The target is a DUF2170 family protein from Vibrio: MSLTEINAFLNQCEHDWSVETHGESLSITNADGLTAIMVKSDSQILIETLLFPVSTVIDQAEFDNAIMYEQKALPLSGVAKTVVDQQPYYCAFGALSSKSIYENIALEVEVLFQNVQTILHFSHDFLNVSSH

The starting binder is a nanobody, numbered sequentially along its chain: QVQLVESGGGLVQAGDSLRLSCAASGRSSIFLPAGWFRQAPGKERERVASISLDGDTTDYADSVKGRFTISRDNAKRTLYLQMNTLKPEDTAVYYCAALFLGEGEYWGQGTQVTVSS

Co-folded model of the target and the binder:
């Protein structure tokens, strides 16, 4: 199963997503403007939504501890750090077997977008526009 | 690329009201925490008000509590500052700032508010 085949399936779903192929990844955007990036390896399909820079978190140690306790309650998703343009960011992600059926891939994207909203709500007291 | 544009500043009399707006343009549609800041001549920039993504949590500088109200309209990607009972001490350039999901922090160019006695 290729990214091209996954793109075709996701574009035909009733979720009103915009799906574009960018080299070795898919970009999936919902009606609210949330974007997930999908990459596929031999064993895994990884789906990520980039959240916010680590530098915007008021107390990183406290936030990291809190999210470690809370993320198990997120269905099919987790929270991690990643580096974008030499800057660390928090991201929400889901990981599937590369042998997942198309319906499970679409479900993971849908649930990831829902979990982003939950994560943002949880995070609001930890974020500050002028924390630098 | 995201741009923030403030509007609604101007010259008013002490005791008047003024409403500032800050509109986002560009690809990103999701405001995270956002705020209004101001800088008077010869002073450091200070926080005036901040608001969470869902609007449920607000915070205000002591000097503006009870007079200013921050709000947001996420569908219009717009942040507001209602300024009531304006004082000469409120004279400053007012800036909006916001975090945007996946994009980081952005600042507007500012709008002048001048309150004459």

All structures and outcomes here are computed rather than measured, so real binding may differ.

## Design 1

S52L+T57Y+L101S alters the binder's CDR2, where Ser52 rests against target His124 and Thr57 grazes His124 and Asp125, and CDR3, where Leu101 meets target Leu51 and Leu120. The short version: likely worse binding. No reliable pose emerges, perhaps because serine cannot replace leucine's hydrophobic contacts. The starting sequence remains the working design.

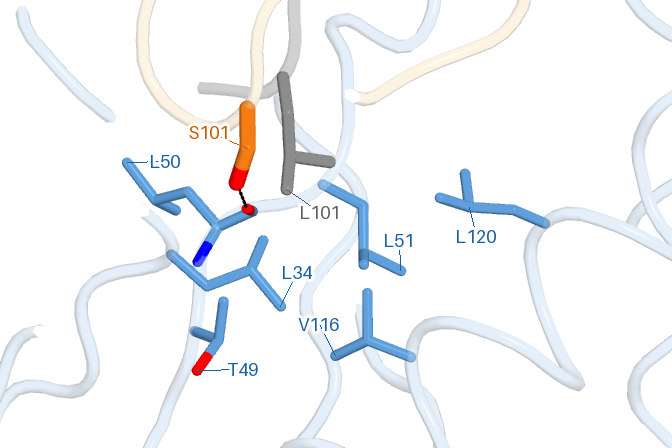
L101S near target Leu34, Leu51 and Leu120, with the old side chain gray, the new orange and target residues blue. Dashes in these pictures mark polar contacts in a single prediction; the text follows the consensus of the predictions, so the two can differ.

## Design 2

Before L53W+T57R+A97I, binder Leu53 contacts target Leu120, Thr57 skims His124 and Asp125, and Ala97 meets Val129. With these substitutions, predicted binding improves, and this becomes the working design. Trp53 spans target Leu120, His121 and His124, Arg57 lies against His124 and forms a salt bridge with Asp125, and Ile97 keeps Val129. The broad ring and charge pairing plausibly help, though neither is tested alone.

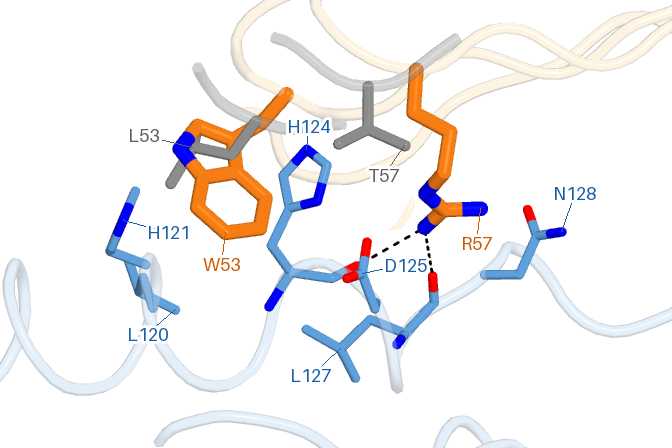
L53W+T57R beside target Leu120, His121, His124 and Asp125.

## Design 3

L32F+E103Y+E105K replaces binder Leu32, against target Leu120; Glu103, brushing Tyr89; and Glu105, which contacts Thr56 and Val129 and hydrogen-bonds to Ser130. Carrying these, the binder forms an interaction predicted to be far weaker than the working design's. Its placement is uncertain; reversing the charge at 105 may disrupt those hydrogen bonds.

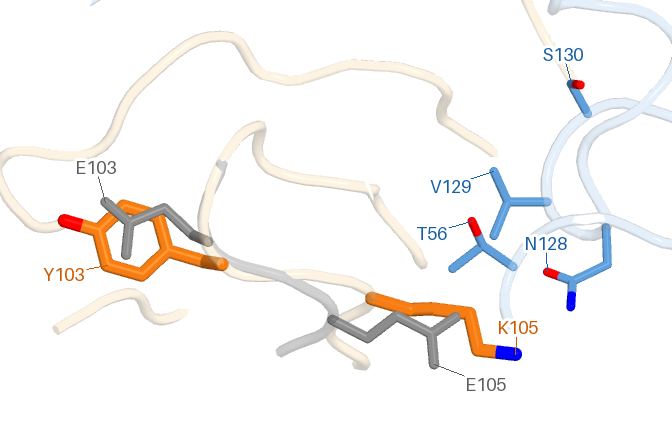
E103Y+E105K with target Thr56, Val129 and Ser130.

## Design 4

In R27P+S28A+I97M, binder Arg27 has no steady partner, Ser28 grazes target Gly33, and Ile97 touches Val129. Against the working design, the variant roughly ties on predicted affinity and is set aside. Met97 still meets target Val129, while neither new CDR1 residue holds a contact, suggesting tolerant positions.

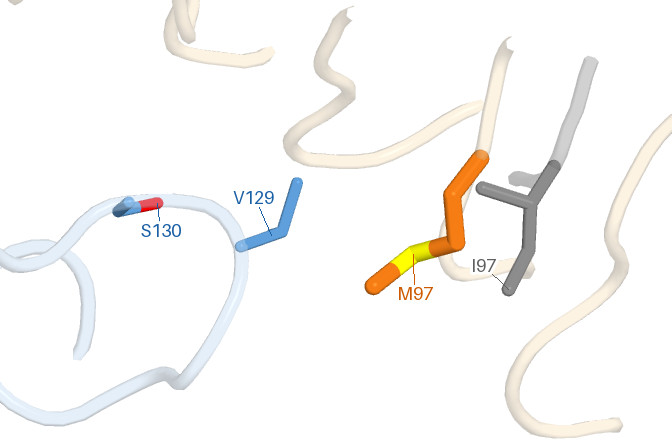
I97M beside target Val129 and Ser130.

## Design 5

A34V+L99D+E105D changes binder Ala34, marginally touching target Val129; Leu99, against Phe52 and Thr56; and Glu105, hydrogen-bonded to Ser130. In short: likely much worse binding. There is no dependable pose, but burying aspartate's charge beside target Phe52 could be costly, as could shortening side chain 105.

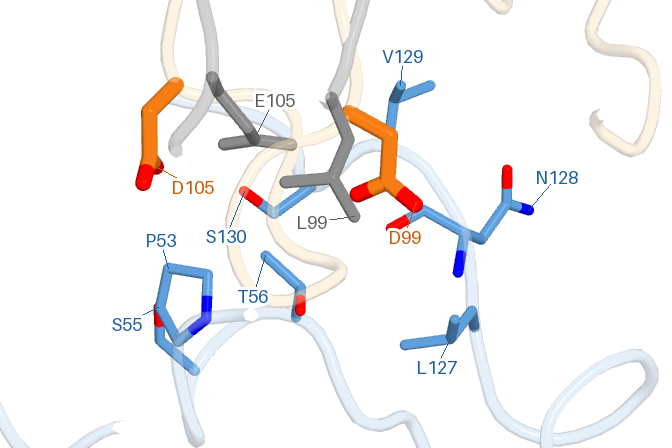
L99D+E105D, laid onto the earlier design's pose, near target Thr56, Val129 and Ser130.

## Design 6

R27K+I97V swaps binder Arg27, without lasting contacts, and Ile97, against target Val129. As for this pair, predicted binding is essentially unaffected, and the working design stays. Val97 still reaches target Val129, so isoleucine's extra carbon seems dispensable.

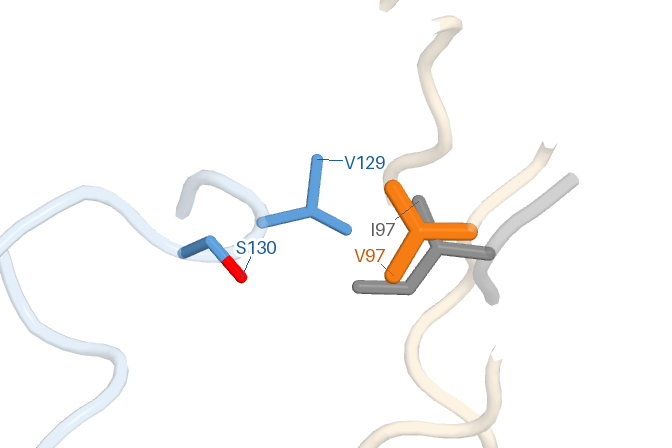
I97V beside target Val129 and Ser130.

## Design 7

D54Y+L99Y+L101N replaces binder Asp54, hydrogen-bonded to target His124; Leu99, against Phe52 and Thr56; and Leu101, against Leu51 and Leu120. So altered, the binder is expected to hold far more weakly than the working design. Its pose is unresolved. Crowding at 99 and lost hydrophobicity at 101 are both possible causes.

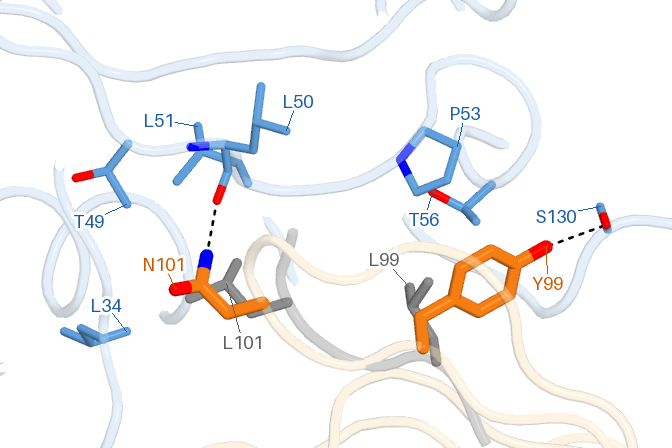
L99Y+L101N near target Leu34, Leu51, Pro53 and Thr56.

## Design 8

L99I moves the branch point of binder Leu99, which touches target Phe52 and Thr56. Against the working design, it about ties on computed affinity and is not kept. Ile99 meets target Thr56, Leu127 and Val129, apparently an even trade.

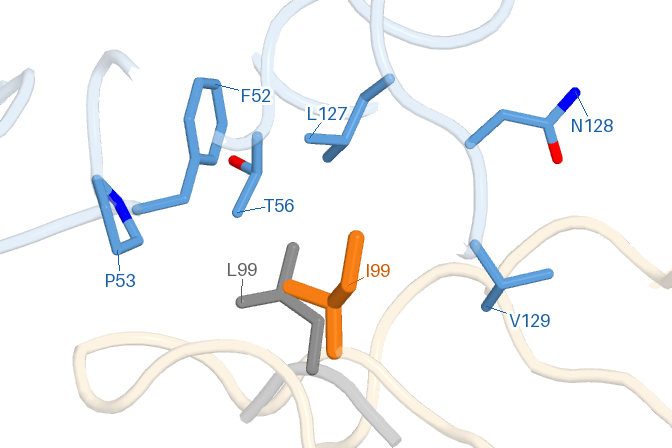
L99I among target Phe52, Thr56, Leu127 and Val129.

## Design 9

I30F+S52P+G102A changes binder Ile30, against target Gly33 and Leu34; Ser52, hydrogen-bonded to His124; and Gly102, whose backbone hydrogen-bonds to that of Leu51. The short version: likely worse binding. No trustworthy pose results. Introducing proline or removing glycine restricts the backbone, which may distort the binding loops.

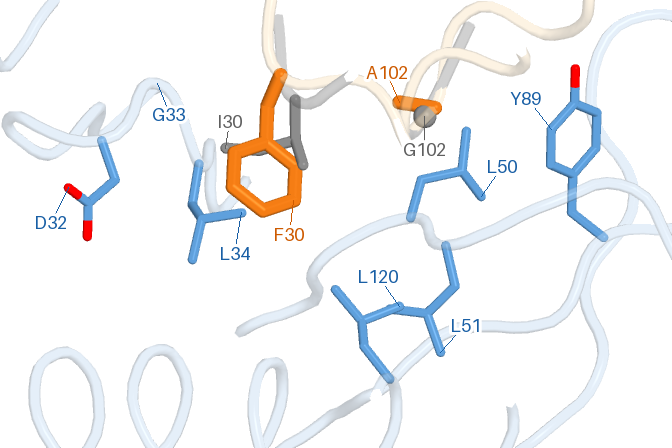
I30F+G102A near target Gly33, Leu34 and Leu51.

## Design 10

D54S+D56S+E105Q removes three negative charges. Binder Asp54 hydrogen-bonds to target His124, Asp56 grazes it, and Glu105 engages Thr56, Val129 and Ser130. Here predicted binding improves, and all three substitutions carry forward.

The serines touch only lightly, while Gln105 keeps a hydrogen bond to target Ser130's backbone. Binder Arg47 and Ser50 gain hydrogen bonds to the target's Val129 backbone and Asn128, respectively. Reduced repulsion from this acidic target may contribute.

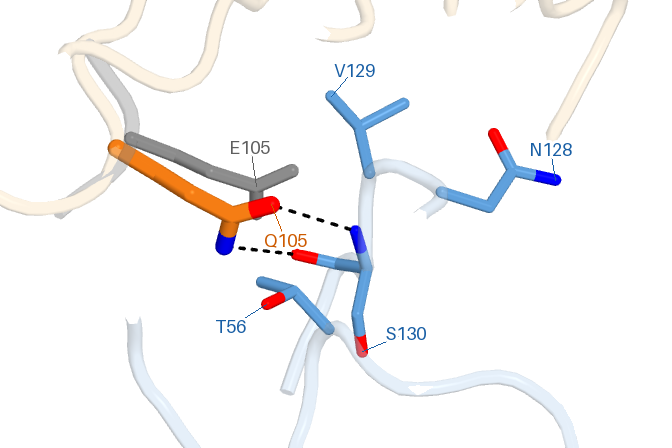
E105Q beside target Thr56, Val129 and Ser130.

## Design 11

L99V shortens binder Leu99, now against target Phe52, Pro53 and Thr56. Carrying L99V, the binder forms a far stronger modelled interaction than the working design, and replaces it.

Val99 retains only target Thr56, but binder Leu32, Pro33 and Phe37 gain contacts with target Phe52, Thr56 and Ser130, respectively. Since isoleucine made little difference earlier, smaller size probably matters more than branching, letting neighbours settle closer.

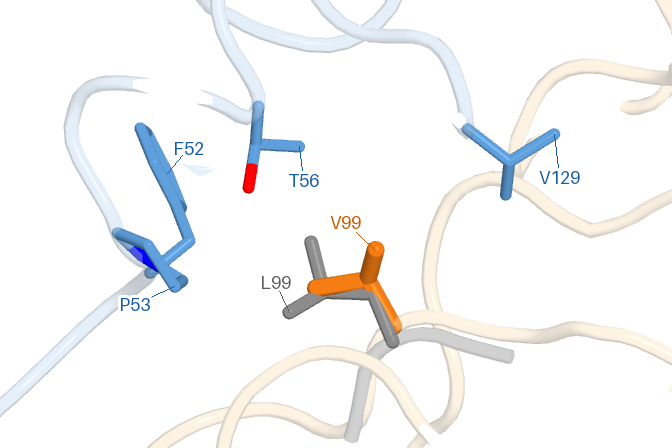
L99V beside target Phe52, Pro53 and Thr56.

## Design 12

F31I+I97A changes binder Phe31, which lacks a stable contact, and returns Ile97, against target Val129, to alanine. The variant wins on predicted affinity and becomes the working design. Ile31 remains unengaged and Ala97 scarcely reaches target Val129, which binder Phe37 and Gln105 now contact. Alanine may make room in this setting, though its effect is not isolated.

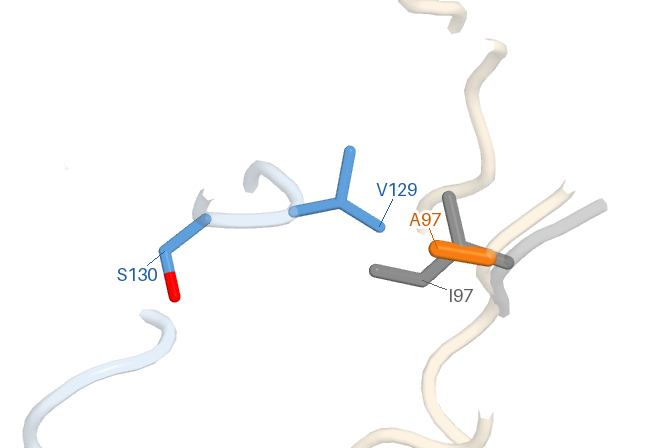
I97A beside target Val129 and Ser130.

## Design 13

L32E+G35K+G102V replaces binder Leu32, nestled among target Phe52, Leu120 and Leu127; Gly35, skimming Val129; and Gly102, backbone-bonded to Leu51. In brief: likely far worse binding. The complex cannot be placed reliably. Charge in a hydrophobic patch, or bulk at either glycine, could be responsible.

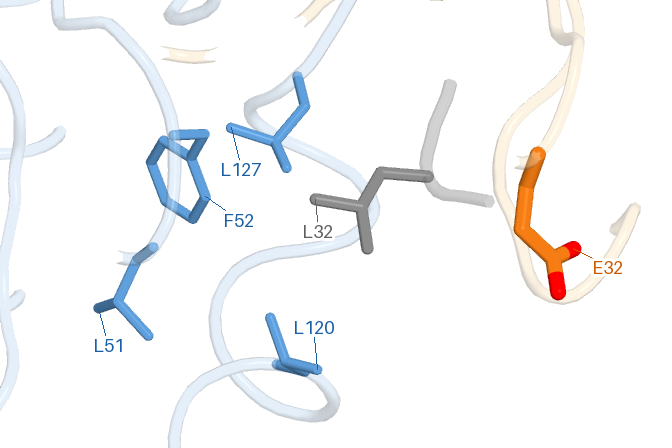
L32E, laid onto the earlier design's pose, near target Phe52, Leu120 and Leu127.

## Design 14

S50G+R57F concerns two hydrogen bonds: binder Ser50 to target Asn128, and Arg57, by now, to target Leu127's backbone. With this pair, predicted binding suffers greatly. Gly50 has no steady contact, Phe57 only brushes target Asp125, and binder Ser54 and Ser56 also lose hydrogen bonds. The polar network of CDR2 appears to unravel.

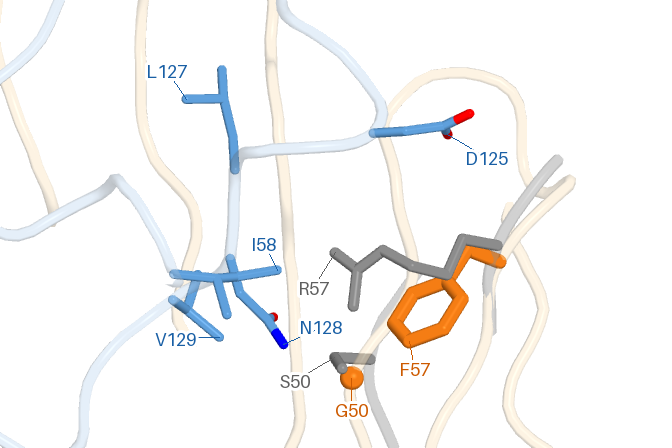
S50G+R57F near target Asp125, Leu127 and Asn128.

## Design 15

P33M replaces binder Pro33, which touches target Thr56, Leu127, Asn128 and Val129. Carrying methionine, the binder is expected to interact more weakly than the working design. Met33 keeps only target Leu127 and Asn128, suggesting that proline's compact ring fits better than a long, flexible chain.

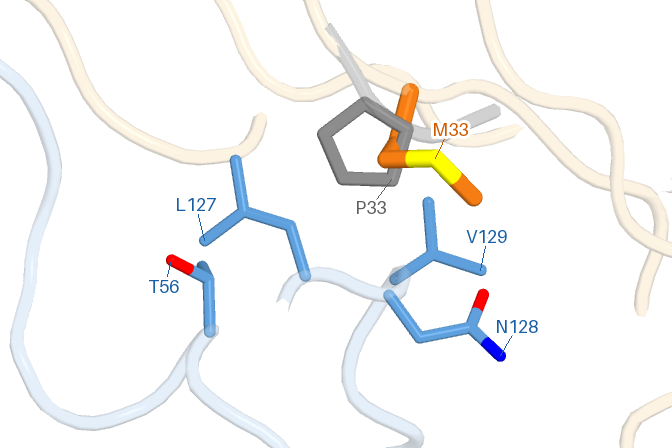
P33M among target Thr56, Leu127, Asn128 and Val129.

## What the target wants

Design 12 is the best overall, carrying F31I+L53W+D54S+D56S+T57R+L99V+E105Q, and is predicted to bind far better than the start.

Its sequence is: QVQLVESGGGLVQAGDSLRLSCAASGRSSIILPAGWFRQAPGKERERVASISWSGSRTDYADSVKGRFTISRDNAKRTLYLQMNTLKPEDTAVYYCAAVFLGEGQYWGQGTQVTVSS

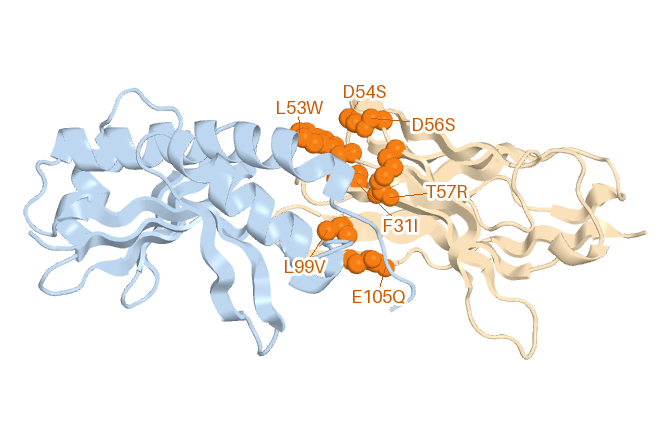
The final complex, target pale blue and binder pale orange, with side chains that differ from the start as orange spheres.

The predictions favor a hydrophobic core: binder Leu32, Trp53 and Leu101 around target Leu120, with Pro33 and framework Phe37 against target Val129. Single substitutions give the clearest evidence, supporting compact side chains: proline at 33 and valine at 99. Binder position 97 tolerates several nonpolar residues.

Around that core, they favor hydrogen bonding with fewer acidic side chains. Binder Ser50, Ser54, Ser56 and Arg57 engage the target from His124 to Asn128, while Gly102 and Gln105 bond to the backbones of target Leu51 and Ser130.

They disfavor methionine at binder position 33. Judging only from combined substitutions, they also argue against charge or aromatic bulk at 32 and 99, polar residues at 101, replacing Gly102, and stripping hydrogen-bonding side chains from 50 and 57.